Mutating an antibody Fv against a Streptomyces XRE family regulator

The target is an XRE family transcriptional regulator from an unclassified Streptomyces, possibly a single domain of it: MSTQRETTAEDRAHRDTAELGIPEIARFLQEQFSQRTVAYVAGIEDAKQVGRWCRGQNNPRFDSEFRLRTAFQVFRYIEECENRHVARAWMMGMNPQLEDSSPLQAIADDHFKEVMAAARSYRQGDL

The starting Fv, numbered sequentially along each chain, is: VH: EVQLVQSGAEVKKPGASVKVSCKASGFSSRTQAYHWVRQRPGQGLEWIGWINELFGFPMFDPKFQGKARITVDASISTAYLELSRLRSDDTAVYYCSRKVAKYWGQGTLVTVSS VL: AVVMTQTPLSLPVTLGQPASISCKSSQSRLHSSGKPYYNWFQQRPGQSPKRLIYLLSKRSSGVPDRFSGSGSGTDFTLKISRVEAEDLGVYYCWQINFLLVTFGQGTKLEIK

Predicted structure:
Amino acid sequence: MSTQRETTAEDRAHRDTAELGIPEIARFLQEQFSQRTVAYVAGIEDAKQVGRWCRGQNNPRFDSEFRLRTAFQVFRYIEECENRHVARAWMMGMNPQLEDSSPLQAIADDHFKEVMAAARSYRQGDL
Amino acid sequence: EVQLVQSGAEVKKPGASVKVSCKASGFSSRTQAYHWVRQRPGQGLEWIGWINELFGFPMFDPKFQGKARITVDASISTAYLELSRLRSDDTAVYYCSRKVAKYWGQGTLVTVSS
Amino acid sequence: AVVMTQTPLSLPVTLGQPASISCKSSQSRLHSSGKPYYNWFQQRPGQSPKRLIYLLSKRSSGVPDRFSGSGSGTDFTLKISRVEAEDLGVYYCWQINFLLVTFGQGTKLEIK
Repeated sequence: MSTQRETTAEDRAHRDTAELGIPEIARFLQEQFSQRTVAYVAGIEDAKQVGRWCRGQNNPRFDSEFRLRTAFQVFRYIEECENRHVARAWMMGMNPQLEDSSPLQAIADDHFKEVMAAARSYRQGDL
Repeated sequence: EVQLVQSGAEVKKPGASVKVSCKASGFSSRTQAYHWVRQRPGQGLEWIGWINELFGFPMFDPKFQGKARITVDASISTAYLELSRLRSDDTAVYYCSRKVAKYWGQGTLVTVSS
Repeated sequence: AVVMTQTPLSLPVTLGQPASISCKSSQSRLHSSGKPYYNWFQQRPGQSPKRLIYLLSKRSSGVPDRFSGSGSGTDFTLKISRVEAEDLGVYYCWQINFLLVTFGQGTKLEIK
């Protein structure tokens, strides 16, 4: 597998994320993981707020939005080379490159560089 | 101090069930996984499965699916392995492990004999 | 299912000499592009396993630098540059993917 294929896939995941509003992203993530998990990733205590985002009733703060968009982008990046079930499992699974934490936890902790590196390693086989 | 302390040895008859505990202390909130491994007498290590503490859903090696159950009680930082329909070849030392197998419990001997 | 094959299963050594243990994965790809992570463990008699190497080549804290790990594709190797008496025991390789963990059968390192 070539770096060119990974770069193209990463560009597609980024574009797909940029083309969606936060209500669509929040609904997708809630469907894959749960309202409580989306709240956790976003760094908020009130899970009902996720429902408000899903209905377009308000917008998350910048840091919450960035976490949600990162989670969506990473999900799509893995899904493209696998399938939705594998992507969901990968996002919740224990990742040795992330010190036995999950990609979702790493995103919640703002370790964006590390989670992107783990996703690239998964697709390309590099560490 | 980081520790994994397991429950004591068990003696069981075939057909019974056993529940082994693994109490964790000193781990950061980032350490989410508990892993269970067994070692039958004179044999190598066998992976049973793992559970993500945050999500609470275990994953198993196929040969333990339906035989093993893994749960976690986050309020007391304790994971459990339950084995059902025990047979003599389930006699083994059972280990818990965390942080990409950096830390291991002391092991729990489960003996299954009539 | 993935099978991890260690060679040799028994490795007699002379103290002070190098030792090398190979592990091969039968690898059917679990996903289209990723590769598994590889670990090495040591188990002395009556003790819990001890992690030596993780992420293919990184030494765990407290592991002497005479231990090194390497590999590519489905083949990887643990090397001990100079065997000491405390190194005797059984060594296991481990393949981890995000869903599954598989151990090799073990290699017993023993005195000639």

All structures and binding outcomes here come from computer prediction, and none is measured.

The first mutant combines VH F55K with VL S33N and Y37L, and its predicted binding is greatly weakened relative to the starting design, which remains the running best. Originally, VH F55 rests against target T37, M92 and L104, while VL Y37 lies against target P96 and L127 and hydrogen-bonds to Q97. VL S33 only grazes the target. The mutant cannot be placed reliably, but lysine plausibly suits the largely nonpolar patch poorly, and leucine cannot make tyrosine's hydrogen bond.

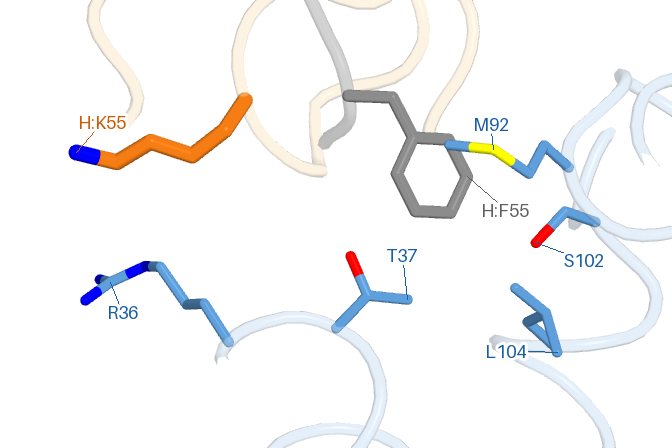
VH F55K near target T37, M92 and L104, with the old side chain gray, the new one orange and target residues blue. Only one of the repeated predictions is pictured each time, with dashes for its possible hydrogen bonds; the text counts only contacts that most of the models share.

The variant with VH V100N and VL I96D is predicted to bind worse. VH V100 sits against target P96, E99 and D100, with a backbone hydrogen bond to D100, whereas asparagine hardly reaches them. At VL 96, aspartate loses isoleucine's contact with target P96. Polar groups seem poor partners for this proline ring.

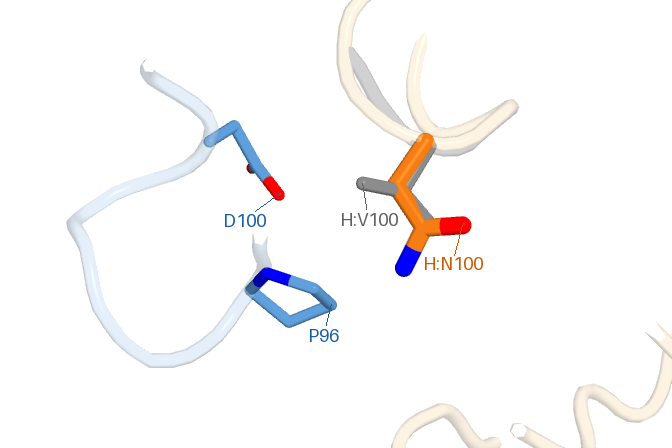
VH V100N beside target P96 and D100, with the old binder overlaid on the new pose.

Modeling suggests that, with VH A33D and V100T and VL F98Y, the binder loses affinity. No dependable pose emerges, so only the old contacts offer clues. VH A33 touches target M94, VH V100 touches target P96, and VL F98 nestles among target V86, A89, W90 and Y122. Each mutation adds polarity against a nonpolar surface.

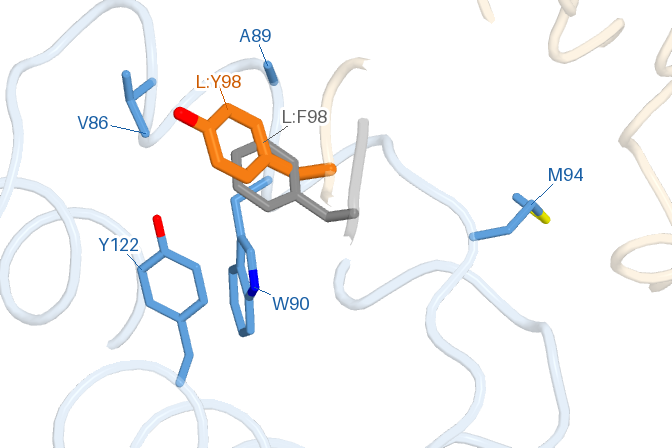
VL F98Y among target V86, A89, W90 and Y122.

After VH Q32S and A33I and VL S33R, the binder is expected to bind tighter, and this mutant becomes the running best. VH S32 keeps the hydrogen bond to target Q105 with a shorter side chain. The larger VH I33 retains target M94 and also reaches D100. Where serine only brushed target Y122, VL R33 extends along C81 and R123 and hydrogen-bonds to the R123 backbone. The added reach may explain the gain, though no mutation can be credited alone.

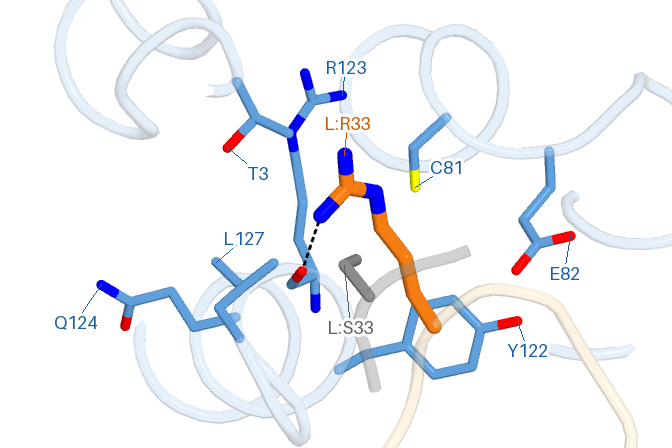
VL S33R near target C81, Y122 and R123.

Following VH N52V with VL R33Q and I96L, the modeled complex shows severely impaired binding. Valine cannot reproduce the hydrogen bonds from VH N52 to target Q105 and the M92 backbone, and VL Q33 loses arginine's hold on target C81 and R123. VL L96 still meets target M94 and P96, making the other mutations the likelier causes.

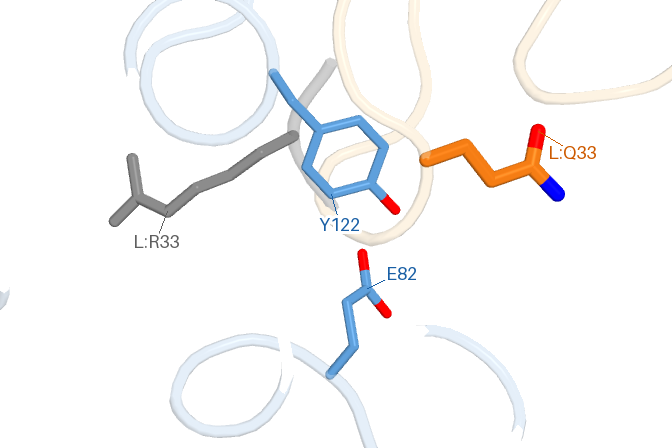
VL R33Q beside target E82 and Y122, with the old binder overlaid on the new pose.

With VH L54T and VL L99W, predicted binding is much weakened relative to the running best. VH T54 keeps target Y40 and trades leucine's packing against Q105 for a hydrogen bond, while VH R30 loses its backbone bond to that same glutamine. VL L99 touches target A89 and G93, but tryptophan keeps only A89, perhaps because the ring is too bulky there.

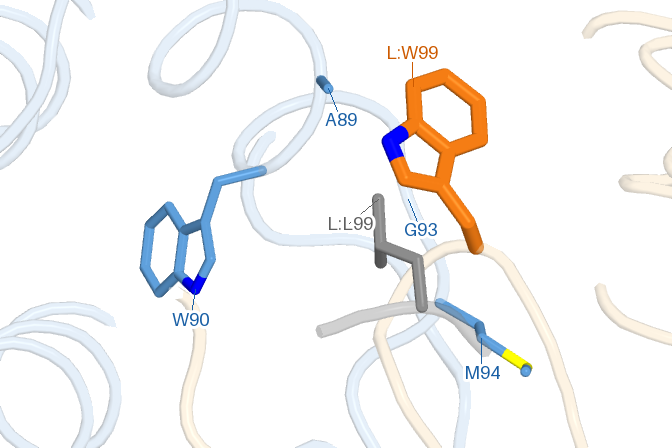
VL L99W near target A89 and G93.

The variant with VH S32Q and K99N and VL R33S is predicted to bind far worse. It restores two starting residues and replaces a lysine that only skims target E99 and D100. None of the new residues holds a steady contact, so the bonds from VH 32 to target Q105 and from VL 33 to target R123 disappear. The salt bridge from VH R30 to target D109 also goes, suggesting a wider loosening.

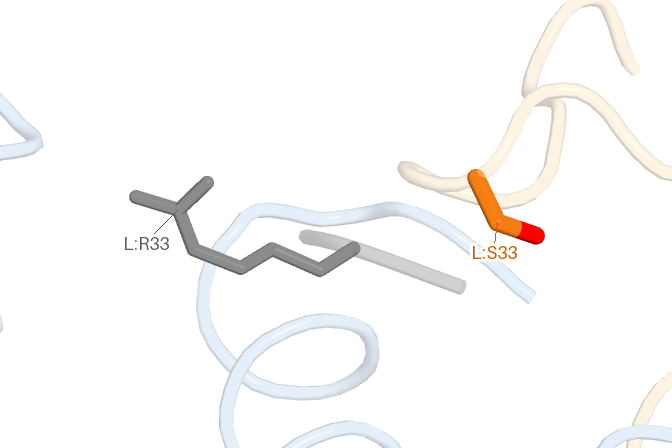
VL R33S, with the old binder overlaid on the new pose and no target residue near enough to draw.

Modeling indicates that VH R30Y, I33N and V100S together lower affinity. VH Y30 still touches target D109 but gives up the salt bridge and the contacts with Q105 and H111. VH N33 gains hydrogen bonds to target D100, while VH S100 keeps its backbone bond but loses valine's packing against target P96, E99 and D100. The new polar contacts apparently fail to repay these losses.

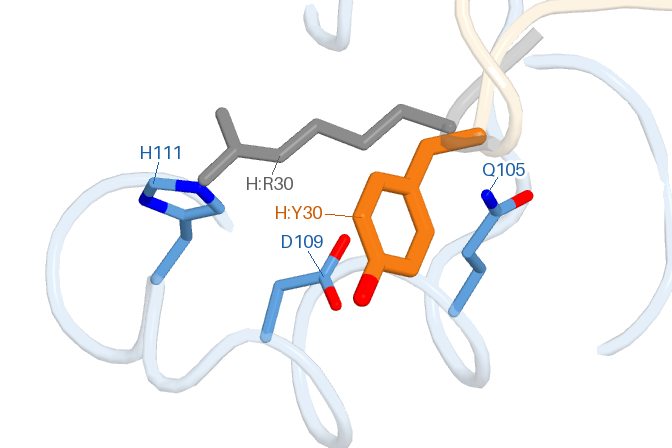
VH R30Y near target Q105, D109 and H111.

After VH K99N with VL R33W and G34L, the binder is expected to bind more loosely. VH 99 remains marginal, and VL W33 finds no stable partner in place of target C81 and R123. VL L34 loses glycine's backbone hydrogen bond to the backbone of target Y122, possibly because this loop needs glycine's conformational freedom.

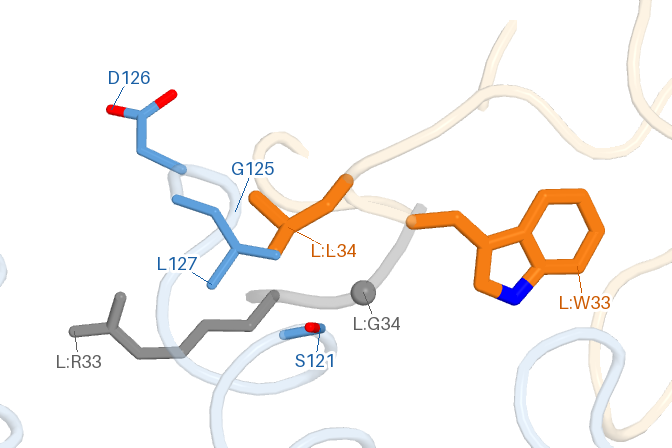
VL R33W and G34L near target G125 and L127, with the old binder overlaid on the new pose.

Following VH R30S and VL R33N, the complex shows impaired binding in the prediction. VH S30 preserves the backbone bond to target Q105 but loses D109 and H111. VL N33 merely brushes target E82 and Y122, and seems too short to follow arginine to R123.

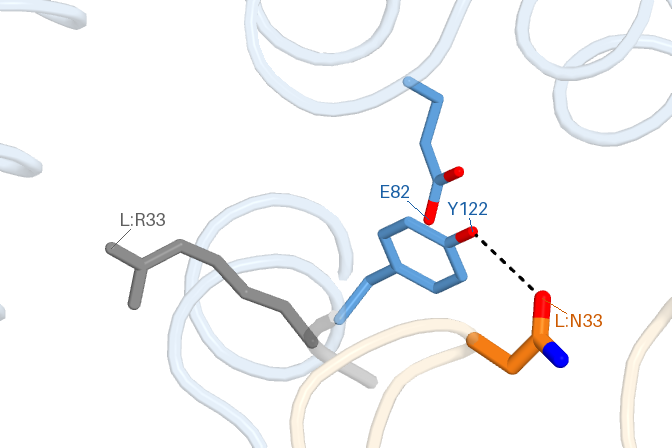
VL R33N beside target E82 and Y122, with the old binder overlaid on the new pose.

For VH S32D with VL F98Y, predicted binding is sharply weakened relative to the running best. VH D32 loses serine's hydrogen bond to target Q105, and its charge may be unwelcome on a face that already carries target D100 and D109. VL Y98 keeps target W90 and Y122 but exchanges V86 for A89. Both mutants containing this tyrosine fare poorly, though neither isolates it.

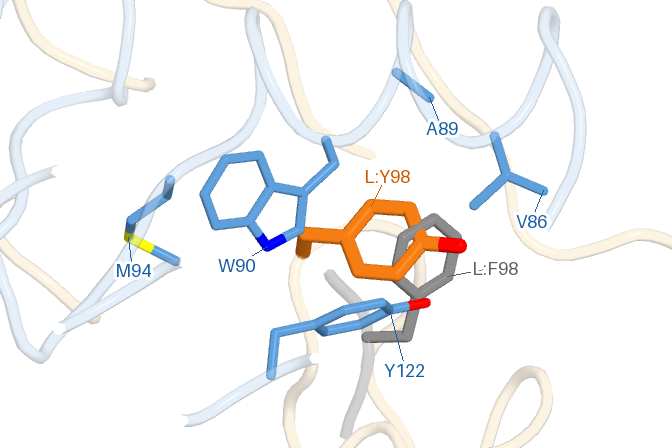
VL F98Y among target V86, A89, W90 and Y122.

The variant with VH T31V and VL H31Y is predicted to bind better and becomes the running best. VH 31 has no lasting contact before or after. At VL 31, histidine only grazes the target, whereas the larger tyrosine ring settles against target V86. VL S32 also gains a backbone hydrogen bond to target E82, and VL F98 regains target A89. The contacts point toward the tyrosine, although the valine could act indirectly.

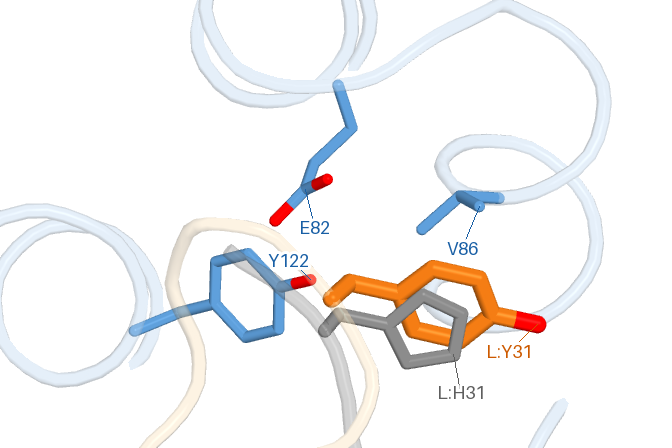
VL H31Y near target E82, V86 and Y122.

Modeling suggests that, with VH L54I and K99G, the binder retains about the same affinity, so the running best stands. Isoleucine meets target Y40 and Q105 just as leucine does. Glycine loses the backbone bond to target D100, and VH V100 slips off target P96, with no evident net cost.

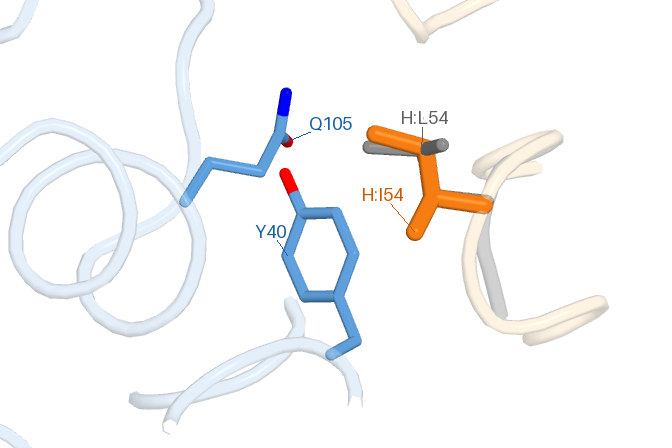
VH L54I beside target Y40 and Q105.

After VH R30T and L54I with VL R29L, the binder is expected to bind much more loosely. VH T30 keeps the backbone bond to target Q105 but loses the D109 salt bridge. VH I54 preserves its contacts, and VL 29 has no steady ones either way. Elsewhere, VH N52 and F55 both release target M92, which may contribute to the drop.

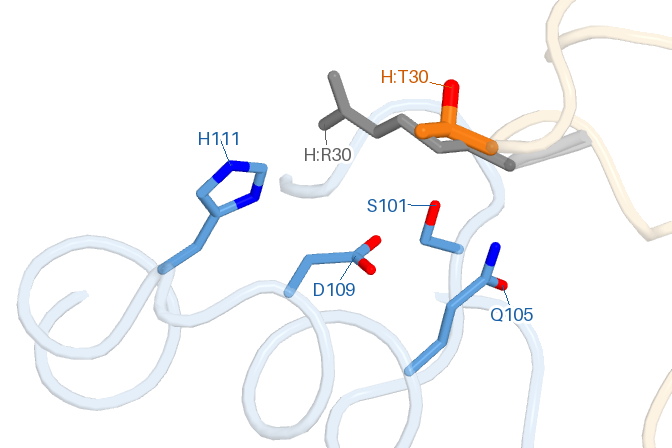
VH R30T near target Q105, D109 and H111.

Following VH F55Y with VL R33M and Y37F, the modeled complex shows impaired binding. VH Y55 gains a hydrogen bond to target S102 but loses Y40. VL M33 keeps arginine's packing and escapes the nearby positive charges of target R5 and R123, yet forfeits a salt bridge to E6 and the bond to the R123 backbone. VL F37 lacks the hydroxyl that bonds to target Q97. Similar shape alone appears insufficient.

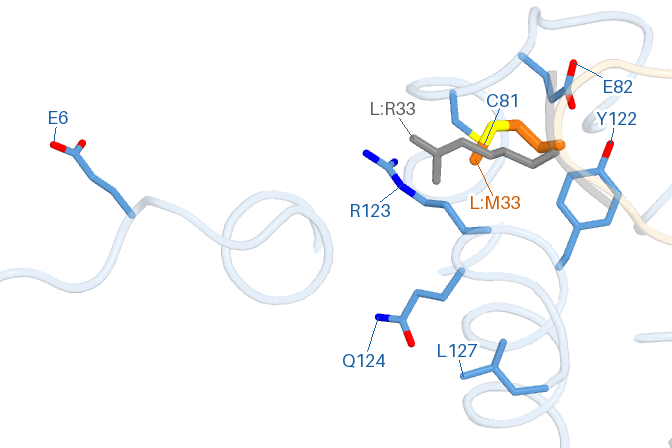
VL R33M near target E6, C81, Y122 and R123.

With VH L54I and VL R29L, predicted binding is weakened relative to the running best. Isoleucine again keeps target Y40 and Q105, and VL 29 stays out of contact, so these sites do not explain the result directly. VH F57 loses target A89, and VL L99 loses target A89 and G93. Since VH L54I is tolerated alongside K99G, an indirect effect of VL R29L is plausible. The drop is smaller than when VH R30T is also present.

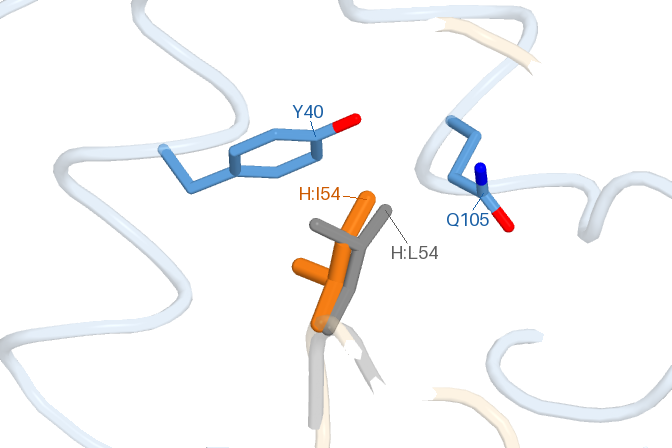
VH L54I beside target Y40 and Q105.

The variant with VH R30T and E53S is predicted to bind about as well, and is not carried forward. VH T30 again keeps the backbone bond to target Q105 without the D109 salt bridge, and VH 53 makes no steady contact in either form. The value of that salt bridge therefore seems to depend on the accompanying mutations.

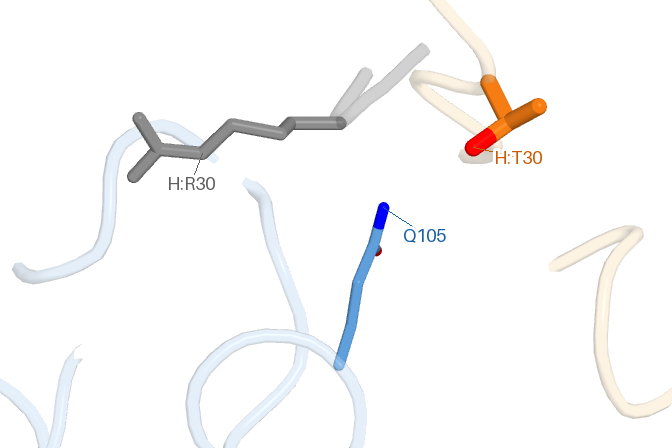
VH R30T beside target Q105, with the old binder overlaid on the new pose.

The best design overall carries VH T31V, Q32S and A33I and VL H31Y and S33R. It is predicted to bind far better than the starting Fv, with moderate confidence in the modeled interface. Its sequence is: VH: EVQLVQSGAEVKKPGASVKVSCKASGFSSRVSIYHWVRQRPGQGLEWIGWINELFGFPMFDPKFQGKARITVDASISTAYLELSRLRSDDTAVYYCSRKVAKYWGQGTLVTVSS VL: AVVMTQTPLSLPVTLGQPASISCKSSQSRLYSRGKPYYNWFQQRPGQSPKRLIYLLSKRSSGVPDRFSGSGSGTDFTLKISRVEAEDLGVYYCWQINFLLVTFGQGTKLEIK

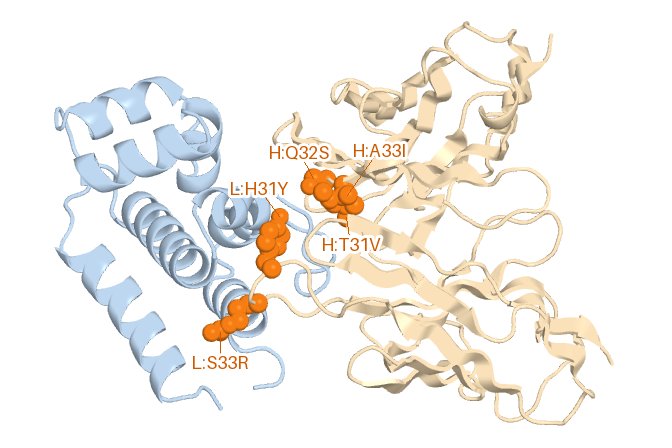
The final complex, with the target pale blue, the binder pale orange and side chains that differ from the start as orange spheres.

For this target, the predictions favor nonpolar side chains over the surface running from V86 to P96, supplied by VH I33, W50, F55, F57 and V100 and VL I96, F98 and L99, with the ring of VL Y31 against target V86. VH 54 suits leucine, or in one combination isoleucine, against target Y40. Hydrogen bonds surround this core: VH S32 to target Q105, VH N52 to the target M92 backbone, and VL Y37 to target Q97. At VL 33, the predictions favor arginine, whose length and charged tip reach target R123 and E6, with glycine beside it at VL 34. The salt bridge from VH R30 to target D109 appears dispensable in at least one setting.

The predictions disfavor added charge or polarity in the nonpolar core, a bulky ring at VL 99, aspartate at VH 32, the replacements tried for VL R33, and leucine at VL 29 despite its lack of contact. Because every mutant changes several residues, these preferences are inferences from combinations.